# Designing a nanobody against an RNase H domain protein

How does a binder grip a surface where acidic side chains lie among greasy and aromatic ones? Covering a hydrophobic patch is favorable, but covering a carboxylate strips away its water, a cost that hydrogen bonds or a positive charge must repay. This is the problem posed by a largely helical site on the target, an RNase H type-1 domain-containing protein from Enterococcaceae.

Target sequence: MLKIFTDAATNLERSGGGIVIISDKQKQLAIPMTEKNNHQAELAVILYALNYLVDHQLNDQSVLLYSDSKTAIKILDQGQTKNKLFLPYLSEFNELAPLFPLLILQWIPEAKNKGADNLARQGLRKEL

Starting nanobody: QVQLVETGGGLVQPGGSLRLSCTASGYLFGFGVMNWVRQAPGKGLEWLSGIIGFENETYYVDSVKGRFTISRDNAKNTLYLQMNSLQPDDTAVYFCARFLGPTDDVSSARYWGQGTQVTVSS

The two are predicted to dock like this:
């Protein structure tokens, strides 16, 4: 079973993503990203985490992913959005999700997501 | 929907260099694994190189290590392949591809470009 924490940080020009992957060991990723919209950035970092798992063949187990973005969780759980800005992210999620035997997305308070938040701020400072 | 377009192919002499570009549209560039694959005349598809996510973790088939360099510019939605010390055996159509699955498995390719011809000849 993998527990994953994601968070995003944005400014007027770009974003950073933070990912904490917890199993027997802890993997930490700080990601420079291009999204300027905070909701797109939260969706993007979730997709980065899922792609990382598939790429490293870690998707063969149960995954519980935590985000403090109610908007991102809602869009991905509902599987629909009318907002054209979010459709590409949802489309990517719909391609990735079937590659996981069990994938659960769960909201958490920002106060419980500090590790991912710190990594997101580090990602924001990295070169693209 | 998703489009990948390769450019930068051409005719080059042995020992020469080329830089291939692959521009993505309708696709969230920076997710997943982007790859270069080639097909020499009368041969099957050969995976060459992949780059994973923002960390720029790169992988190469042994025959191109030290000669080819994969990179990406996420701000421009562009994947690159710098090819140095080219030899006649490098003559092929070169494709960029987005994989959903193992990086070195061509059957994992979900999206393909149209290809660009590279010819290495005296």
């Amino acid at each position: 079973m993998l527990k994953i924490f994601t968070d995003a940080a944005t400014n007027l020009e770009r974003s950073g993503g933070g990912i904490v992957i917890i199993s027997d060991k802890q993997k930490q990723l700080a990601i420079p990203m291009t999204e300027k919209n905070n909701h797109q950035a939260e969706l993007a970092v979730i997709l980065y985490a899922l792609n990382y798992l598939v790429d490293h063949q870690l998707n063969d187990q149960s995954v519980l992913l935590y985000s403090d973005s109610k908007t991102a969780i809602k869009i991905l759980d509902q599987g629909q959005t009318k907002n054209k800005l979010f459709l590409p992210y949802l489309s990517e999620f719909n391609e990735l999700a079937p590659l996981f035997p069990l994938l659960i997305l769960q909201w958490i308070p920002e106060a419980k997501n500090k590790g991912a938040d710190n990594l997101a701020r580090q990602g924001l400072r990295k070169e693209l | 929907q998703v489009q990948l377009v390769e450019t930068g192919g051409g005719l080059v002499q042995p020992g020469g260099s080329l830089r291939l570009s692959c521009t993505a549209s309708g696709y969230l560039f920076g997710f997943g694994v982007m790859n270069w694959v080639r097909q020499a005349p009368g041969k099957g598809l050969e995976w060459l190189s992949g780059i994973i996510g923002f960390e720029n973790e790169t992988y190469y088939v042994d025959s191109v290590k030290g000669r080819f360099t994969i990179s990406r510019d996420n701000a421009k939605n562009t994947l690159y392949l710098q090819m140095n010390s080219l030899q006649p055996d490098d003559t092929a159509v070169y494709f960029c591809a987005r994989f959903l699955g193992p990086t070195d498995d061509v059957s994992s390719a979900r999206y393909w470009g149209q290809g660009t011809q590279v010819t290495v000849s005296s």

Every structure and binding outcome described here is computed rather than measured. Residues are numbered sequentially along each chain, not by an antibody scheme. Each variant is made from the reference, the best design so far, and compared with it. Swaps are always in the binder, within its binding loops CDR1, CDR2 and CDR3.

1. Phe31 in CDR1 rests against target Ala44, Leu47, Tyr48 and Glu92, while Gly101 in CDR3 grazes target Val54 and Asp55. What comes of swapping Phe31 to Gln and Gly101 to Phe? Prediction: the variant is inferior by the score. It cannot be placed reliably on the target, so contacts offer no explanation, though losing a hydrophobic ring or crowding CDR3 could each hurt.

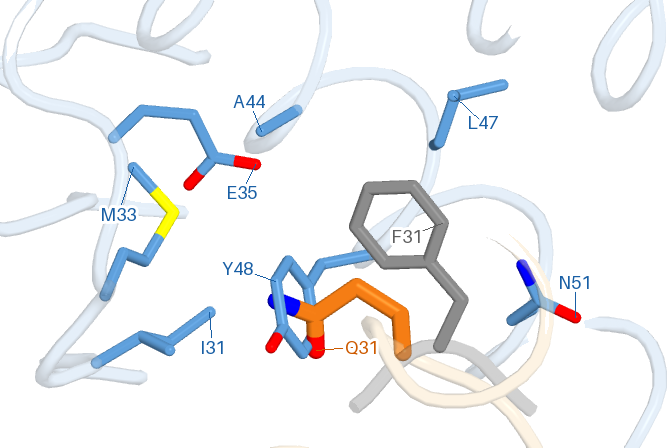
Phe31 to Gln, laid onto the reference pose, with the old side chain gray, the new one orange and target residues, including Ala44, Leu47 and Tyr48, blue. Here and below, any dashes link polar atoms that lie close in one sampled model; only those that persist from model to model count as bonds in the text.

2. Gly53 in CDR2 has no lasting contact, and Arg110 in CDR3 forms a salt bridge with target Glu95. How do Gly53 to Trp and Arg110 to His fare? Prediction: a weaker binder is expected, and the start remains the reference. The pose is uncertain. Mostly neutral histidine may replace arginine poorly, or tryptophan may not fit.

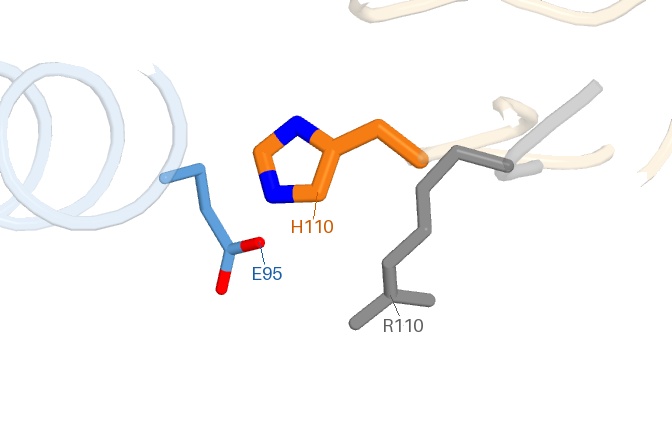
Arg110 to His, with target Glu95.

3. Pro102 in CDR3 brushes target Gln57, and Arg110 pairs with target Glu95. What about Pro102 to Arg with Arg110 to Lys? Prediction: superior by the score, this variant becomes the reference. Arg102 lightly touches target Asp55 and Gln57, and Lys110 only just reaches Glu95. The backbone of binder Gly32 gains a hydrogen bond to target Asn51, while binder Val33 eases off Asp55. Extra positive charge may suit this acidic site, but such faint contacts explain little.

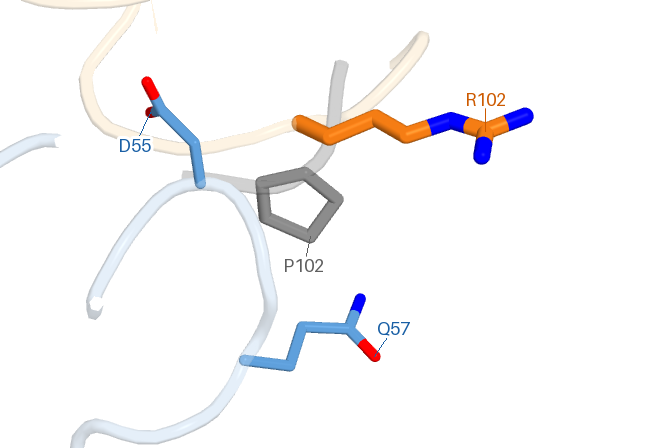
Pro102 to Arg, with target Asp55 and Gln57.

4. Gly30 in CDR1 skims target Tyr48, and Leu100 in CDR3 skims target Glu95 and Leu99. Do Gly30 to Leu and Leu100 to Val matter? Prediction: the score is about level, and the reference stays. Leu30 settles against Tyr48 and Val100 grazes target Val54 and Leu99, but binder Gly32 loses its hydrogen bond. Gain and loss may cancel.

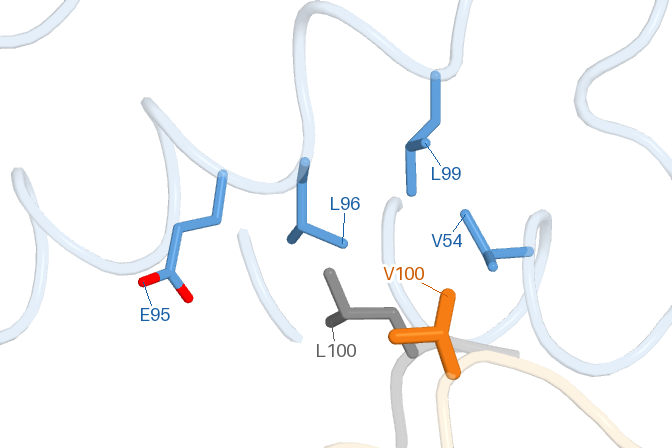
Leu100 to Val, with target Val54, Glu95, Leu96 and Leu99.

5. Tyr27 in CDR1 lies against target Pro88 and Tyr89, and Ile52 in CDR2 against target Asp55. What follows from Tyr27 to Leu and Ile52 to Tyr? Prediction: binding is expected to be much the same, and neither swap is kept. Tyr52 still meets Asp55, but Leu27 finds no steady partner. Binder Phe31 leaves target Glu92, and binder Glu55 loses a hydrogen bond to target His56. These lost contacts may contribute little.

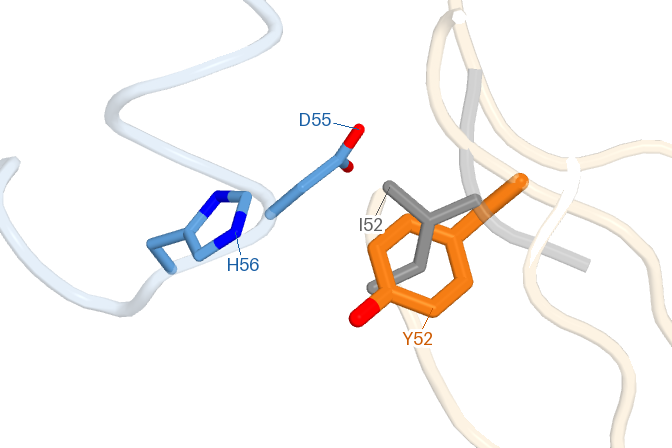
Ile52 to Tyr, with target Asp55 and His56.

6. Val33 in CDR1 makes only glancing contact with target Asp55, as Leu100 does with target Glu95 and Leu99. Where do Val33 to Asn and Leu100 to Tyr lead? Prediction: the variant is expected to be a far stronger binder and becomes the reference. Asn33 hydrogen-bonds to Asp55. Tyr100 hydrogen-bonds to target Glu92 and lies along Glu92, Glu95 and Leu96 on one helix. Binder Glu57 gains a hydrogen bond to target His56, while binder Phe31, Gly32 and Phe54 lose contacts with target Ala44, Asn51 and Tyr52, respectively. Giving carboxylates donors while covering nonpolar surface probably helps, although the credit cannot be divided between the swaps.

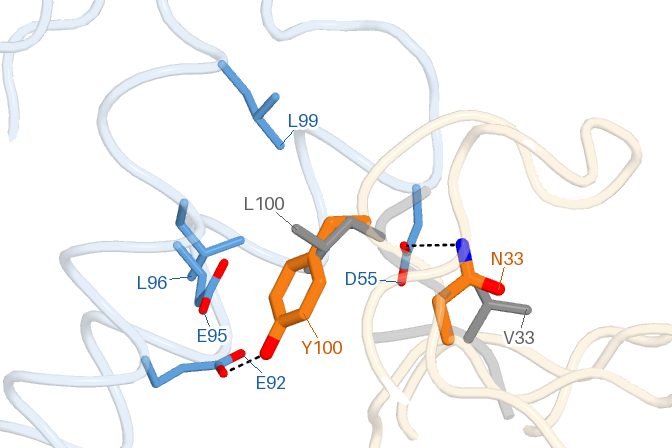
Leu100 to Tyr and Val33 to Asn, with target Asp55, Glu92, Glu95 and Leu96.

7. Phe31 now leans on target Tyr48, and Tyr100 on the Glu92 helix. What is the effect of Phe31 to Val and Tyr100 to His? Prediction: the result is far inferior by the score. Val31 contacts target Leu47, Tyr48 and Asn51, and the backbone of binder Gly30 bonds to Tyr48. His100 hydrogen-bonds to target Glu92 and Glu95 and still touches Leu96. These contacts do not explain the drop; perhaps smaller side chains bury less surface.

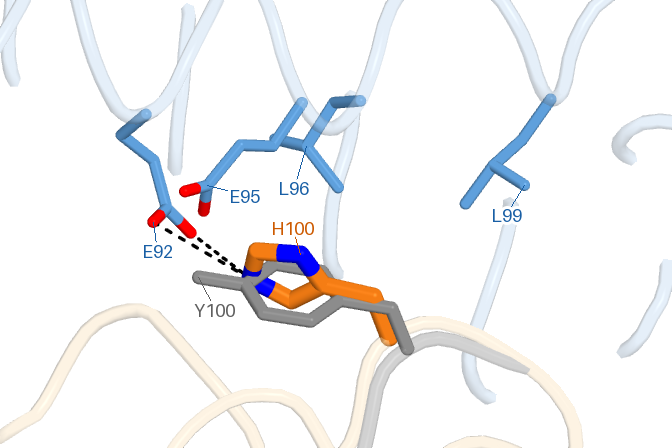
Tyr100 to His, with target Glu92, Glu95 and Leu96.

8. In CDR2, Ile52 presses on target Asp55, and Phe54 on Leu29 and Ile31 of a target strand. How do Ile52 to Val and Phe54 to Tyr compare? Prediction: this should be a weaker binder. Val52 retains its contact, but Tyr54 shifts to target Pro32 and binder Asn33 loses its bond to Asp55. Slightly altered packing may unsettle that neighboring bond.

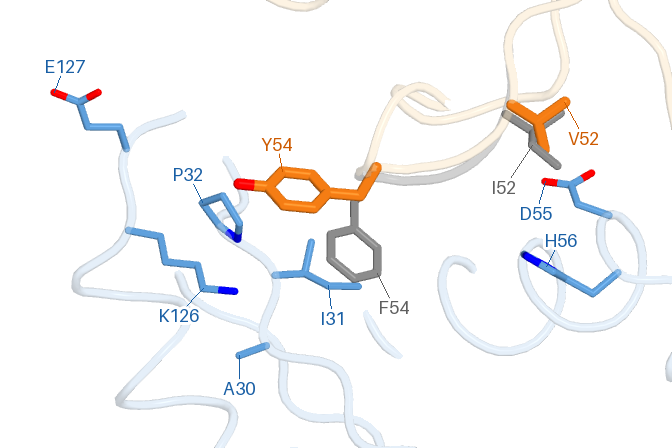
Phe54 to Tyr and Ile52 to Val, with target Ile31, Pro32, Asp55 and His56.

9. Arg98 in CDR3 hydrogen-bonds to target Asn51 and forms a salt bridge with Glu92, while binder Arg102 brushes target Gln57. What happens with Arg98 to Leu and Arg102 to Gln? Prediction: a far weaker binder is expected. Gln102 sits more closely against Gln57, but Leu98 holds on to nothing. Losing the bonds of Arg98 is the likeliest cause, though both swaps remove positive charge.

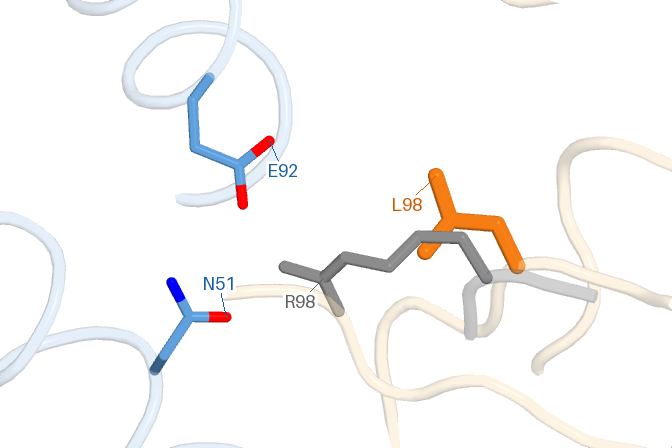
Arg98 to Leu, with target Asn51 and Glu92.

10. Phe31 touches target Tyr48, and Tyr100 spans target Glu92, Glu95 and Leu96. What if the swaps are Phe31 to Trp and Tyr100 to His? Prediction: by the score, the variant is inferior. Trp31 reaches target Ile31 and Pro32 as well as Tyr48. His100 keeps the Glu92 bond but packs only against Leu96, so it may cover the helix less well. The loss is milder than in variant 7, which differs only at position 31, suggesting that a large ring serves better there than valine.

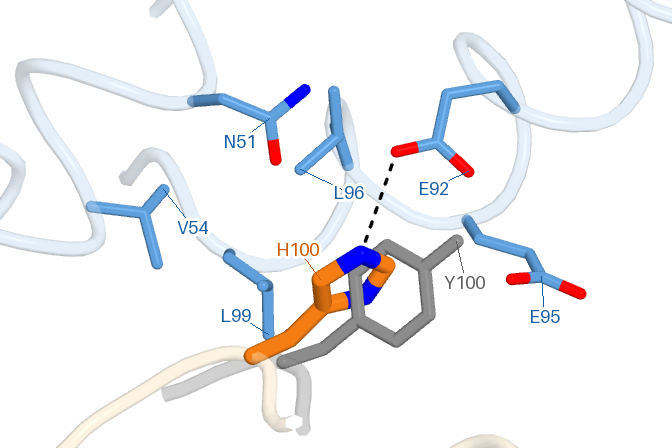
Tyr100 to His, with target Asn51, Glu92, Glu95 and Leu96.

11. Gly30 just reaches target Tyr48, and Phe54 covers target Leu29 and Ile31. What do Gly30 to Ile and Phe54 to Arg bring? Prediction: the pair is far inferior by the score. Both new side chains contact Tyr48, and Arg54 keeps Ile31 but not Leu29. A charge probably suits this greasy patch poorly, although branched Ile30 could also strain its loop.

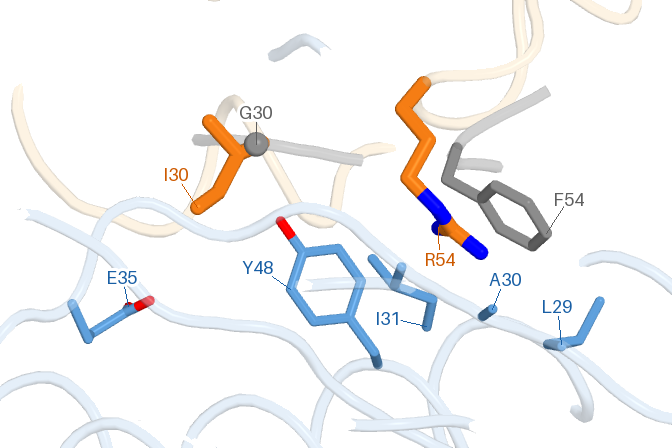
Phe54 to Arg and Gly30 to Ile, with target Leu29, Ile31 and Tyr48.

12. Leu28 in CDR1 rests on target Tyr89, and Phe54 on target Leu29 and Ile31. How does the design respond to Leu28 to Phe and Phe54 to Tyr? Prediction: it roughly ties with the reference, which is retained. Phe28 has no stable contact, Tyr54 meets target Ile31 and Pro32, and binder Phe29 picks up target Asn51. Tyr54 thus seems tolerable, hinting that Val52 contributes to the loss in variant 8.

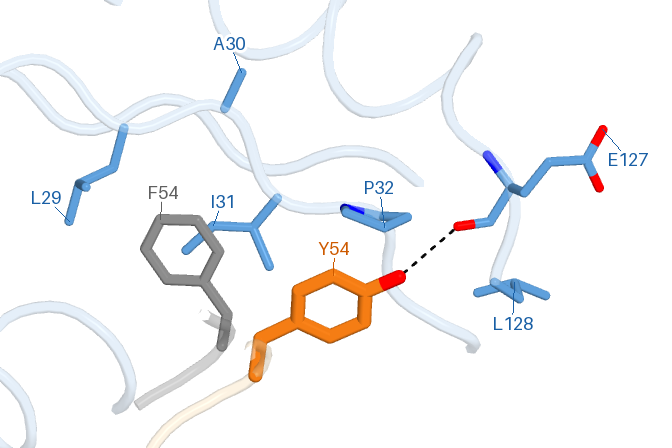
Phe54 to Tyr, with target Leu29, Ile31 and Pro32.

13. Tyr100 bonds to target Glu92 and covers its helix, while Arg102 grazes target Gln57. What results from Tyr100 to Ala and Arg102 to His? Prediction: binding is expected to be far weaker. Ala100 scarcely reaches target Val54 and Leu99. His102 rests on Gln57, binder Lys110 gains a salt bridge to Glu92, and binder Ala75 meets target Leu128. Apparently none of this replaces the tyrosine's ring and hydroxyl.

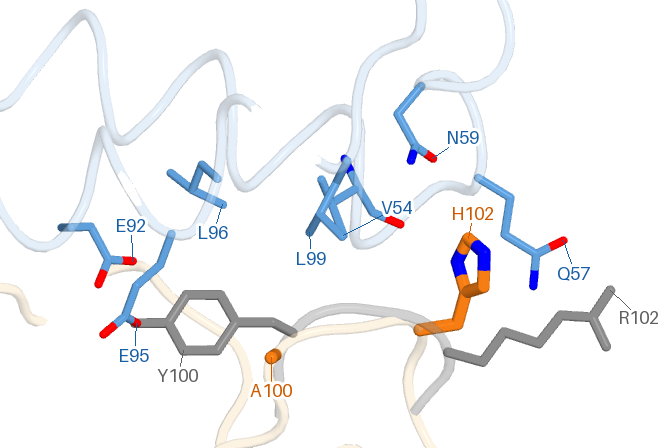
Tyr100 to Ala and Arg102 to His, with target Gln57, Glu92, Glu95 and Leu96.

14. Ile52 sits against target Asp55, and Tyr100 against target Glu92, Glu95 and Leu96. How do Ile52 to Leu and Tyr100 to Arg perform? Prediction: this design is far inferior by the score. Arg100 forms salt bridges with both glutamates but leaves Leu96, and Leu52 only skims target Asp55 and His56. Charge pairing seems not to repay the lost packing.

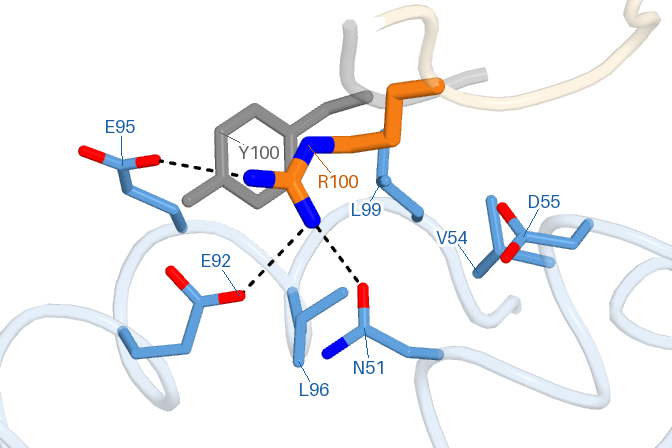
Tyr100 to Arg, with target Asp55, Glu92, Glu95 and Leu96.

15. Gly53 lightly touches target Asp55, and Tyr100 lies along the target's Glu92 helix. What of Gly53 to Trp with Tyr100 to Arg? Prediction: the variant is expected to be a far weaker binder. Trp53 makes no lasting contact. Arg100 bridges target Glu92 and Glu95, touches Leu96 and Leu99, and bonds to Asn51. Binder Phe31 gains contact with target Ala44, and binder Phe54 and Glu55 with target Tyr52. However, binder Arg98 and Asn33 lose their bonds to Asn51 and Asp55. Arg100 may compete with Arg98, or Trp53 may distort CDR2.

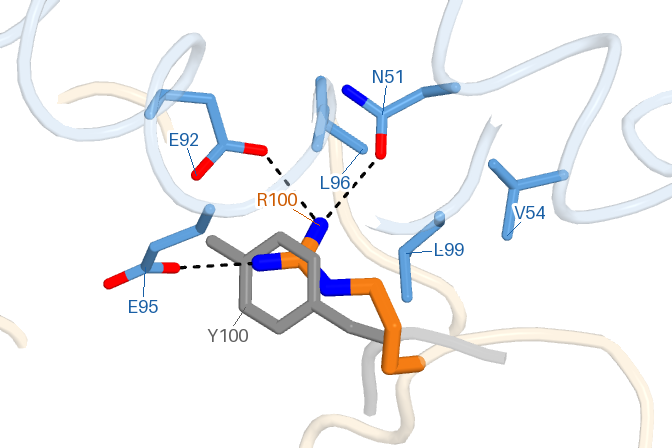
Tyr100 to Arg, with target Asn51, Glu92, Glu95 and Leu99.

The best design overall is variant 6, carrying Val33 to Asn, Leu100 to Tyr, Pro102 to Arg and Arg110 to Lys. It is far superior to the start by the score, and its interface is predicted with moderate confidence.

Final sequence: QVQLVETGGGLVQPGGSLRLSCTASGYLFGFGNMNWVRQAPGKGLEWLSGIIGFENETYYVDSVKGRFTISRDNAKNTLYLQMNSLQPDDTAVYFCARFYGRTDDVSSAKYWGQGTQVTVSS

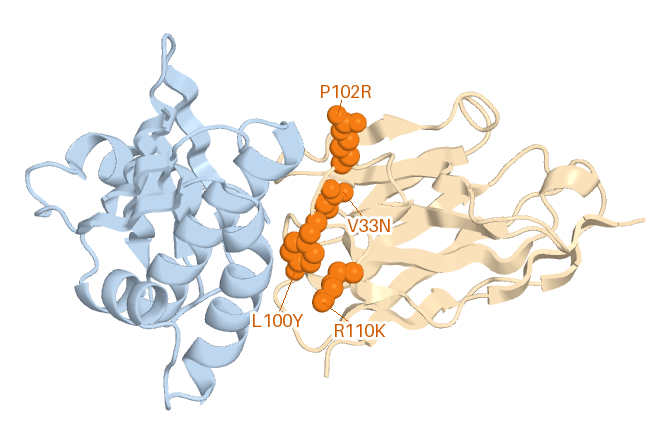
The final complex, with the target pale blue, the binder pale orange and side chains that differ from the start as orange spheres.

Because the swaps come in pairs, lessons about single positions are inferences. In CDR3, the predictions favor arginine at 98 for target Asn51 and Glu92, and tyrosine at 100 to bond with Glu92 while covering the helix. Binder Lys110 and Tyr111 meet target Glu95 with a salt bridge and a hydrogen bond in the final model. Target Asp55 appears best served by a small donor, Asn33, with Ile52 packed alongside, while binder Glu57 bonds to target His56. The hydrophobic patches favor aromatic rings at binder positions 31 and 54, facing target Tyr48 and the Leu29 and Ile31 strand, with binder Leu28 on target Tyr89. The predictions argue against removing Arg98, shrinking Phe31, charging position 54, putting tryptophan at 53, or trading Tyr100 for alanine, histidine or arginine, even when new contacts appear.